Client: The target is a DNA-binding transcriptional regulator of the MarR family from Arachidicoccus, and the sequence shown may be only one domain of it.
Target sequence: MQNTMEDKLKNIEFPEFKNDFHMVRLSIFLTESWLMESVRKFFDEFDITAQQYNIMRIVEASEVPLSILQIREKMLEKMCDASRLIDRLILKELVIKKVSVIDKRLVEVYITEKGLELLAEIKGKVSALEKPIRDNISEEEAATLCALLSKMRGSEPEICC
Starting binder, a 63-residue minibinder: SSGAQERLLRASLAAILRAAERRRAGEEDTEGENRVARNMASTILEYYDSSEELRETIRELMR

This is the structural model for those sequences.
Amino acid sequence: MQNTMEDKLKNIEFPEFKNDFHMVRLSIFLTESWLMESVRKFFDEFDITAQQYNIMRIVEASEVPLSILQIREKMLEKMCDASRLIDRLILKELVIKKVSVIDKRLVEVYITEKGLELLAEIKGKVSALEKPIRDNISEEEAATLCALLSKMRGSEPEICC
Amino acid sequence: SSGAQERLLRASLAAILRAAERRRAGEEDTEGENRVARNMASTILEYYDSSEELRETIRELMR
Repeated sequence: MQNTMEDKLKNIEFPEFKNDFHMVRLSIFLTESWLMESVRKFFDEFDITAQQYNIMRIVEASEVPLSILQIREKMLEKMCDASRLIDRLILKELVIKKVSVIDKRLVEVYITEKGLELLAEIKGKVSALEKPIRDNISEEEAATLCALLSKMRGSEPEICC
Repeated sequence: SSGAQERLLRASLAAILRAAERRRAGEEDTEGENRVARNMASTILEYYDSSEELRETIRELMR
């Protein structure tokens, strides 16, 4: 199964690289993949995904109950299936649905006490998301990297940072 | 250097494989991992056009 594909990848021969700009492009995408894996591992310890965490934060921060459509509009990744993510949060007792008393066609989402407790726990540990980067490069190297990435996009570094 | 380039390519293929394994296991892609894997795959294929085995392997991974 996976061992056969791993054997193929192990034995593949590569031609010599001829274009450093493709190396930069590939390196950036690999780094994005690596950061995404770090975020997944962090939230796996709480048995939720990052998008589920985002939904809980949206619901917690709102002064008024939100419909599923309103939650979706506030999400950074709009292509996610917000309804399916909310259903999974309900199964974990982190949120609940109620029919709106104002408009009985609307279903509103509320965070539970268990959900609030989980958010508080995660908030106390969120600095761990920086650790993979902090462990491998210095503050000076991080500043240089940010400057090079800005230069590549044609932007000067921002002074507010 | 060719050593650093080979390490980057092997790491990228391993990351593409891990994304494929999660997808085939039915894991929901809430973070856009399949998009990033596709971007890596496209970059590799644009850079390496001479290996039929590599092209076929990446197509299989992206299915």
Structures and outcomes alike are computed here, read from a model's own scoring of the interface, and nothing has been measured.

Client: The first mutant changes two positions on the binder's helix 1 and one on its helix 3. What does L9V + L17E + T57L do to the binder's predicted affinity for the target?

Consultant: It raises it, so all three substitutions carry forward into the new parent. In the starting design, the binder's L9 rests against target F14 and F17, and V9 keeps both contacts. L17 sits against target M5 and L9; E17 stays on M5 and adds a salt bridge with target K8. T57 touches M5 and I12, whereas L57 lies along K8 instead. The new charge pair with K8 is a plausible contributor, but the three changes arrive together and none can be credited alone.

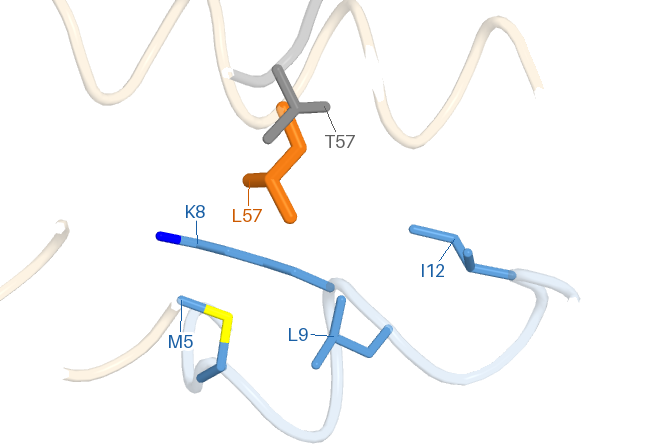
Close-up of T57L near target M5, K8, L9 and I12, with the old side chain in gray, the new one in orange and the target's residues in blue. The close-ups each come from a single predicted structure, whose polar contacts are dashed; only those that persist from model to model count as bonds in the text.

Client: Staying on helix 1, is the L13E mutant predicted to strengthen or weaken binding to the target?

Consultant: It is predicted to weaken it severely, and the parent stays as it is. L13 is a greasy side chain set against two others, target M5 and L9. With E13 the model no longer settles on a reliable placement for the binder, so there are no new contacts to read. The likely reason is that a negative charge is poorly suited to a spot lined by methionine and leucine.

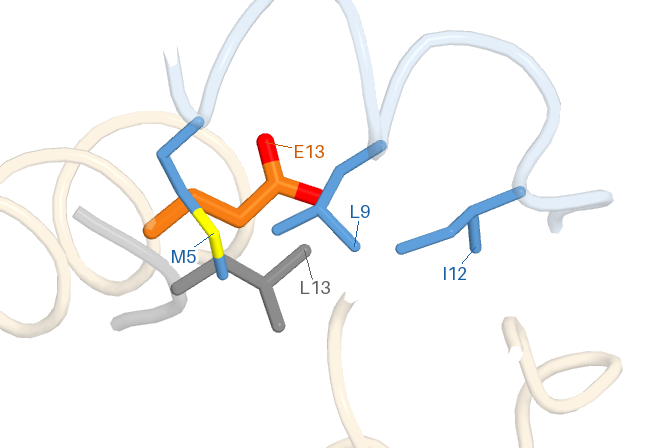
Close-up of L13E, with target M5, L9 and I12 drawn.

Client: Y48 is in the loop after helix 2. I would like to learn whether the Y48W mutant is expected to keep, gain or lose binding to the target.

Consultant: It is likely to keep it, at about the parent's level, so the substitution is not adopted. Y48 lies against target P15 and F17. W48 holds both and reaches L26 as well, while the binder's V9 loses its contact with F17. One aromatic ring system replaces another on a greasy patch, which probably explains why so little changes.

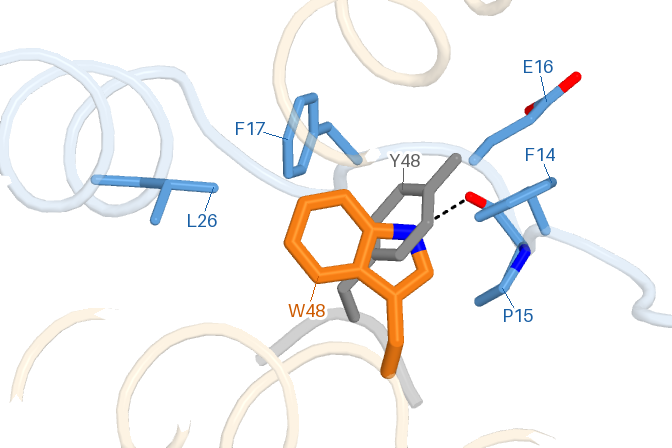
Close-up of Y48W, with target F14, P15, E16, F17 and L26 drawn.

Client: The next mutant has one substitution on each helix. Is R18Y + E31D + L57D a predicted improvement over the parent?

Consultant: No, it's a step backward in the predictions, and the parent is unchanged. On helix 1, R18 forms a salt bridge with target E37; Y18 has only slight contact with E37 and R40. On helix 2, E31 and D31 both make only glancing contact with the target. On helix 3, L57 lies along K8, and D57 forms a salt bridge with K8 while also touching M5. So a new charge pair at K8 doesn't rescue this combination. Losing the one at E37 may be part of the cost, but the trial can't separate the three.

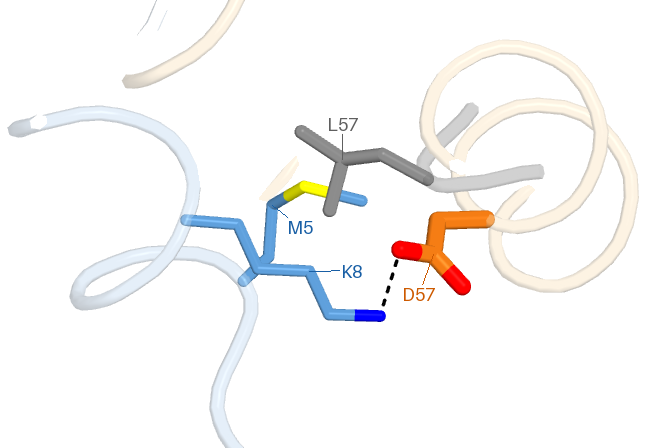
Close-up of L57D beside target M5 and K8, with the old binder laid onto the new pose.

Client: Y47 is near the end of helix 2. If the binder carried Y47M, would its predicted binding to the target get stronger?

Consultant: Yes, it would get stronger, and M47 joins the parent. Y47 touches target F17, H22 and R25, and also hydrogen-bonds to R25. M47 keeps F17 and H22 but gives up R25 entirely, and the binder's V9 loses its contact with F17. On contacts alone this looks like a loss, so they don't explain the gain. At most, one can infer that a flexible, greasy side chain suits the surface beside F17.

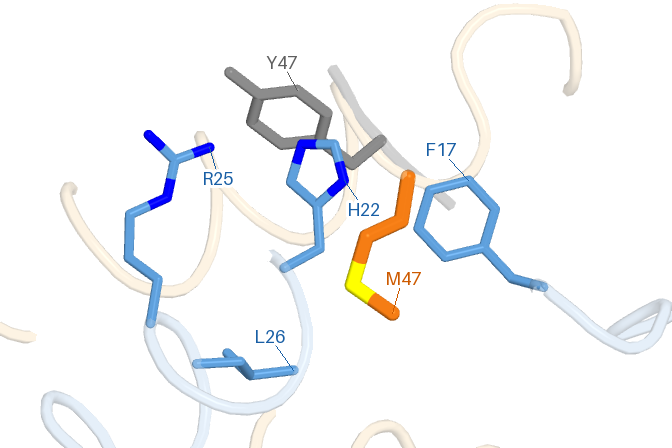
Close-up of Y47M, with target F17, H22, R25 and L26 drawn.

Client: Two more helix 2 positions change next, along with one on helix 3. What does M40F + E46W + L61E do to the binder's predicted affinity?

Consultant: It lowers it drastically, and the parent stands. M40 nestles among target L26, F29, L30 and S33. E46 holds a salt bridge with R25, and L61 rests on M5. The mutant has no dependable predicted placement, so its contacts can't be compared. It replaces a flexible side chain with a rigid ring, drops a charge pair and puts a charge beside a methionine. Any of these could plausibly hurt, and nothing here says which matters most.

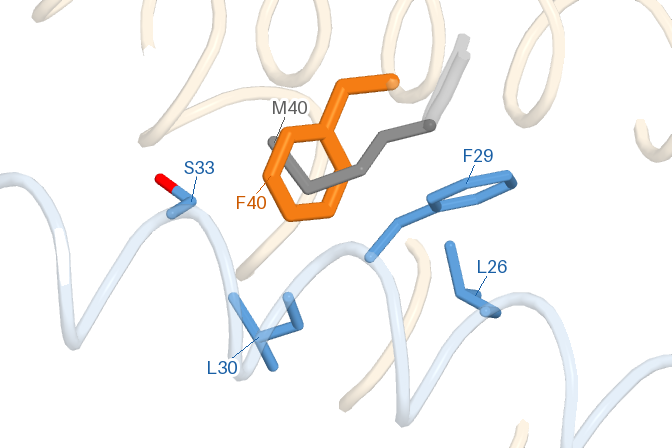
Close-up of M40F near target L26, F29, L30 and S33, with the variant laid onto the earlier design's pose.

Client: S50 is in the loop between helices 2 and 3. Is the S50G mutant predicted to strengthen or weaken binding to the target?

Consultant: Neither; predicted binding stays about the same, and S50 is kept. Neither the serine nor the glycine has a lasting contact with the target. Elsewhere, the binder's E33 drops its contact with target M36 and comes near E37, which carries the same charge. A position that doesn't touch the target probably has little direct influence on binding.

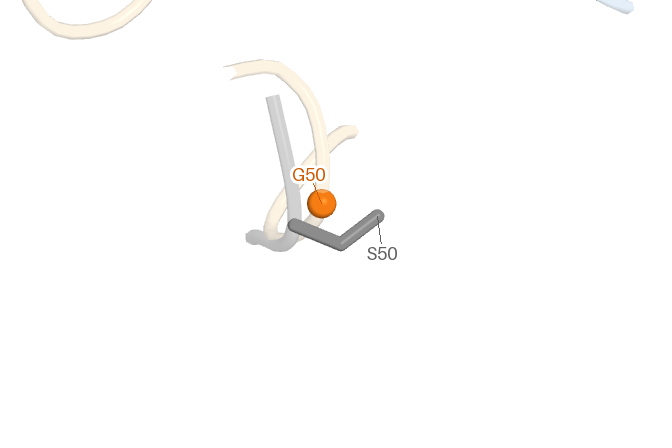
Close-up of S50G, where no target residue is close enough to be drawn.

Client: E31 is at the start of helix 2. Is the E31Q mutant expected to keep, gain or lose binding to the target?

Consultant: It is likely to keep it, with no meaningful change, so E31 remains in the parent. The side chain of E31 hydrogen-bonds to the backbone of target Q51. Q31 bonds to the backbone of M36 instead and rests against that residue. One hydrogen bond is exchanged for another, which fits the flat result and suggests that a negative charge isn't essential here.

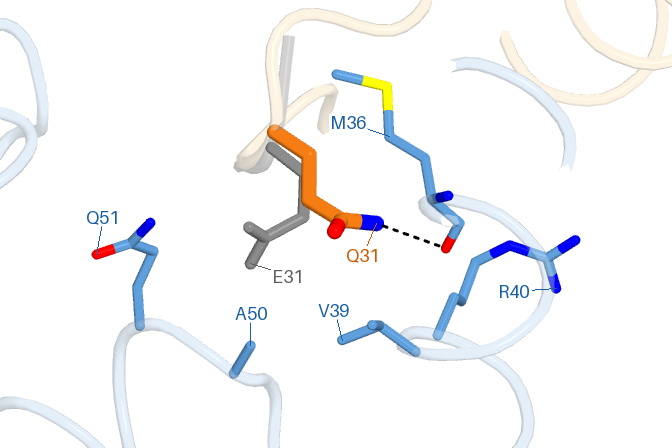
Close-up of E31Q, with target M36, V39, R40, A50 and Q51 drawn.

Client: Now two small changes near the binder's N-terminus are paired with one on helix 3. Is the S2A + A4S + L54F mutant a predicted improvement over the parent?

Consultant: No, it's a long step backward by prediction, and none of the three is kept. S2 and A4 have only marginal contact in the parent, with target E16 and M23 respectively. L54 is more engaged, sitting against I12 and F14. The model can't place this mutant with confidence. The bulkier ring at position 54 is the natural suspect because that residue has the firmest contacts, but no variant tests it alone.

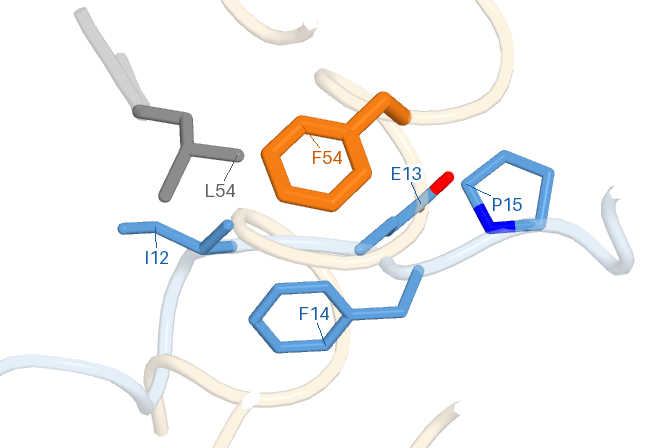
Close-up of L54F near target I12, E13, F14 and P15, with the variant laid onto the earlier design's pose.

Client: Back on helix 1, if the binder carried V9K, would its predicted binding to the target get stronger?

Consultant: No, it would weaken instead, and by a wide margin, so V9 stays. V9 rests on target F14. K9 touches F14 and F17 and hydrogen-bonds to the backbone of P15, and the neighboring L8 and R10 gain contacts too. In exchange, the binder's Q5 loses its hydrogen bonds to the backbones of P15 and F17, along with its contact with E16. That tally doesn't account for so large a drop. A positive charge set among phenylalanines may be part of the reason.

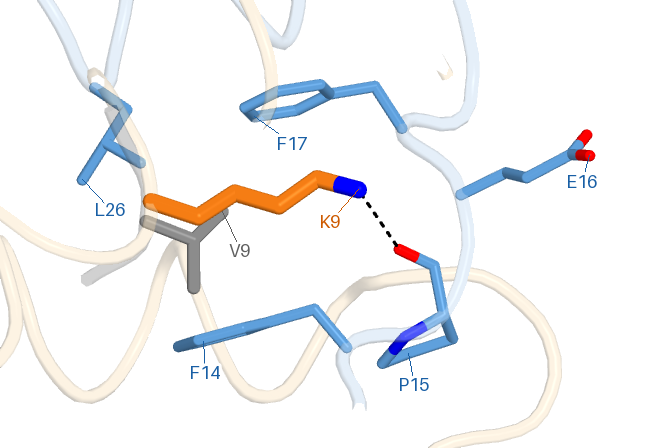
Close-up of V9K, with target F14, P15, E16, F17 and L26 drawn.

Client: E53 is on helix 3. What does E53Y do to the binder's predicted affinity for the target?

Consultant: Nothing meaningful; predicted affinity holds steady and E53 is retained. Both side chains lie against target I12, and Y53 adds a hydrogen bond to the backbone of K8. The binder's R10 also gains one, to the backbone of target L9. Meanwhile Y48 loses its hydrogen bond to the backbone of P15, T30 lets go of Q51, and L57 lets go of L9. The gains and losses appear to offset each other.

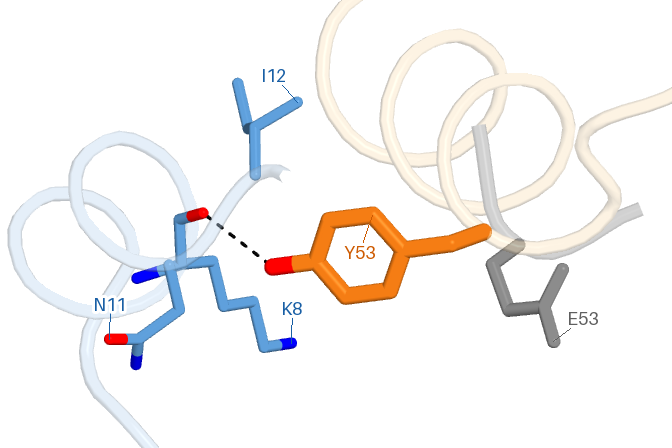
Close-up of E53Y, with target K8, N11 and I12 drawn.

Client: Position 40 on helix 2 comes up again, this time alone. Is the M40V mutant predicted to strengthen or weaken binding to the target?

Consultant: It is predicted to weaken it greatly, and M40 stays in the parent. The methionine touches target L26, F29, L30 and S33, while V40 keeps only F29. The binder also loses T30's contact with Q51 and Y48's hydrogen bond to the backbone of P15. Valine is greasy too, so polarity isn't the issue; the shorter side chain probably can't fill the same space.

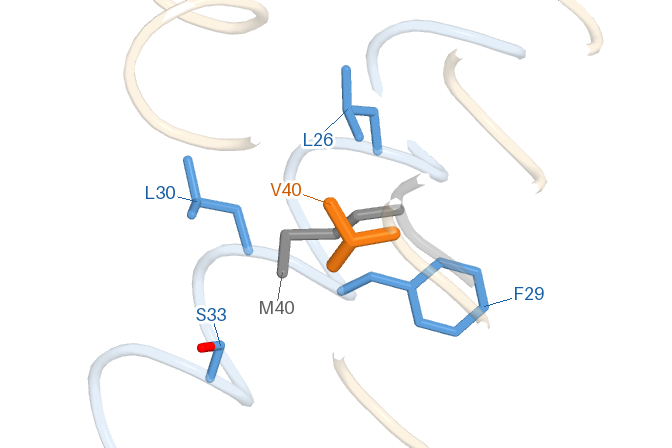
Close-up of M40V, with target L26, F29, L30 and S33 drawn.

Client: E46 is also on helix 2. Is the E46N mutant expected to keep, gain or lose binding to the target?

Consultant: It is likely to lose binding, so the parent keeps E46. The glutamate forms a salt bridge with target R25, and N46 has no steady contact with the target at all. The binder's L57 also loses its contact with target L9. The simplest inference is that the charge opposite R25 matters, since asparagine is polar but uncharged.

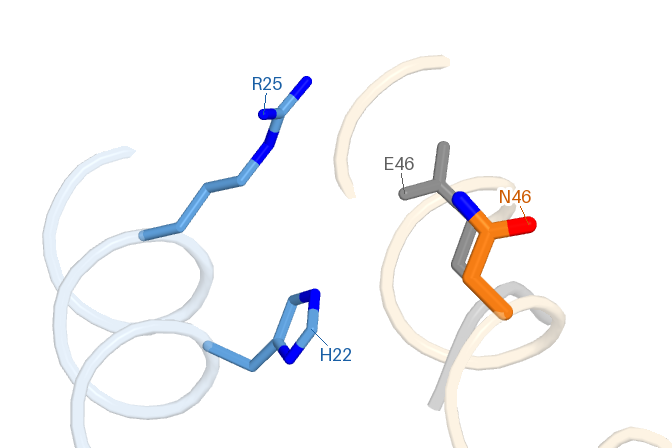
Close-up of E46N, with target H22 and R25 drawn.

Client: Is the Q5H mutant, near the start of helix 1, a predicted improvement over the parent?

Consultant: No, it's on par, and Q5 is kept. The glutamine hydrogen-bonds to the backbones of target P15 and F17 and touches E16, F17 and M23. H5 bonds to the backbones of F14 and P15, keeps all three of those contacts and adds P15. Both side chains are polar and can hydrogen-bond, which probably explains the even result.

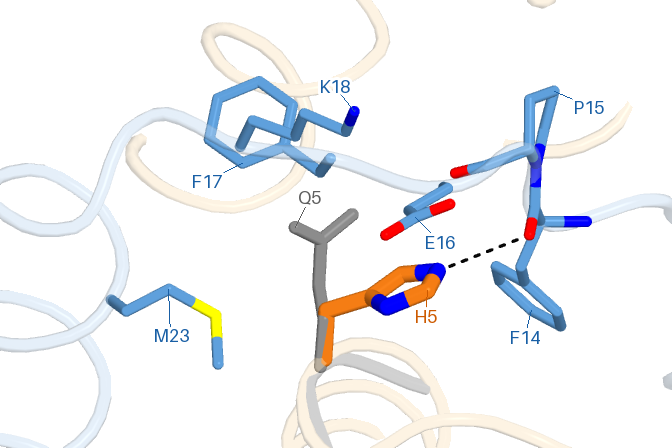
Close-up of Q5H, with target F14, P15, E16, F17, K18 and M23 drawn.

Client: E27 is in the loop between helices 1 and 2. If the binder carried E27A, would its predicted binding to the target get stronger?

Consultant: Yes, it would get stronger, and A27 enters the parent. Neither side chain has a steady contact with the target. Nearby, the binder's D29 gains a hydrogen bond to target T49, but R22 loses its salt bridge with E37, E28 loses the one with R84, and T30 loses Q51. The contacts don't explain this improvement.

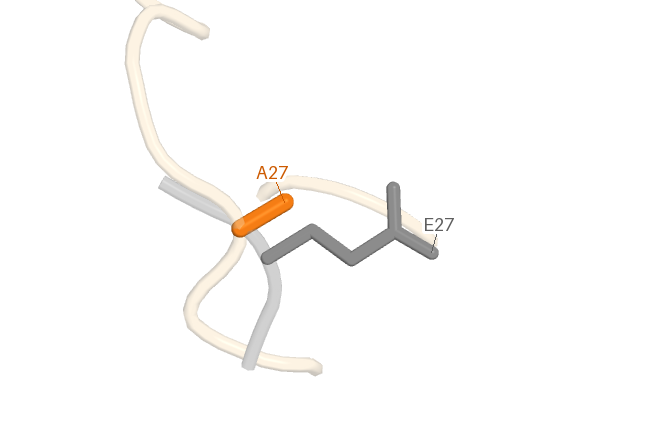
Close-up of E27A, where no target residue is close enough to be drawn.

Client: R22 is toward the end of helix 1. What does R22Q do to the binder's predicted affinity for the target?

Consultant: It raises it, and Q22 becomes part of the parent. R22 lies against target R40, placing two positive charges close together. Q22 keeps the contact and hydrogen-bonds to R40 instead. In the loop beyond, the backbones of E28 and D29 also hydrogen-bond to R40, and E28 forms a salt bridge with K92. Relief of the repulsion between like charges is the likely reason.

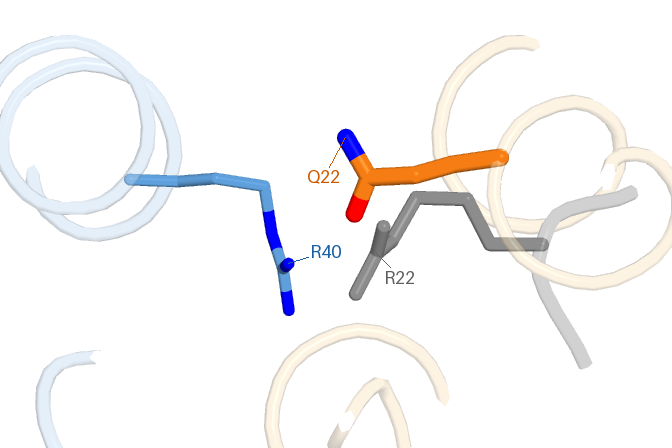
Close-up of R22Q, with target R40 drawn.

Client: Which design stands as the best overall, and what does it carry?

Consultant: The R22Q mutant does. It combines L9V, L17E, T57L, Y47M, E27A and R22Q, and its predicted binding is far better than the starting design's.
Best design: SSGAQERLVRASLAAIERAAEQRRAGAEDTEGENRVARNMASTILEMYDSSEELRELIRELMR

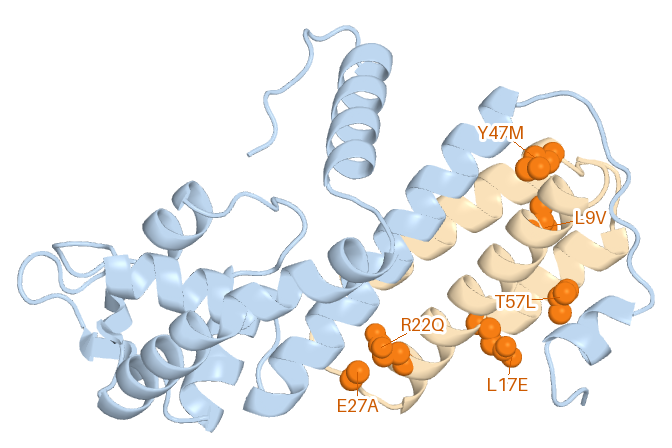
The whole complex of the best design, with the target in pale blue, the binder in pale orange and the side chains that differ from the start as orange spheres.

Client: What, then, does this target want from a binder?

Consultant: The predictions favor a greasy core with matched charges around it. On helix 1, position 13 wants leucine against target M5 and L9, and position 9 wants a greasy side chain by F14; a charge at either is heavily penalized. On helix 2, position 40 wants methionine, long enough to reach L26, F29, L30 and S33. Valine falls well short, and phenylalanine fails in a combination that leaves its own part unclear. Position 47 favors methionine over tyrosine beside F17 and H22. On helix 3, leucines at 54, 57 and 61 sit well near I12, K8 and M5, though their replacements were only tried alongside other changes.

Around that core, charge should oppose charge. Glutamate at 46 suits R25, and losing it costs predicted binding. Glutamate at 17 facing K8 and arginine at 18 facing E37 look useful, but neither is tested alone. Opposite R40, position 22 does better with neutral glutamine than with arginine. Positions 5, 31, 48, 50 and 53 tolerate the single substitutions tried, so they offer some freedom. Alanine at 27 helps for reasons the contacts don't show.

What to avoid, by these predictions, is a charge buried in the greasy core, a side chain too short for the pocket around position 40, and like charges placed face to face.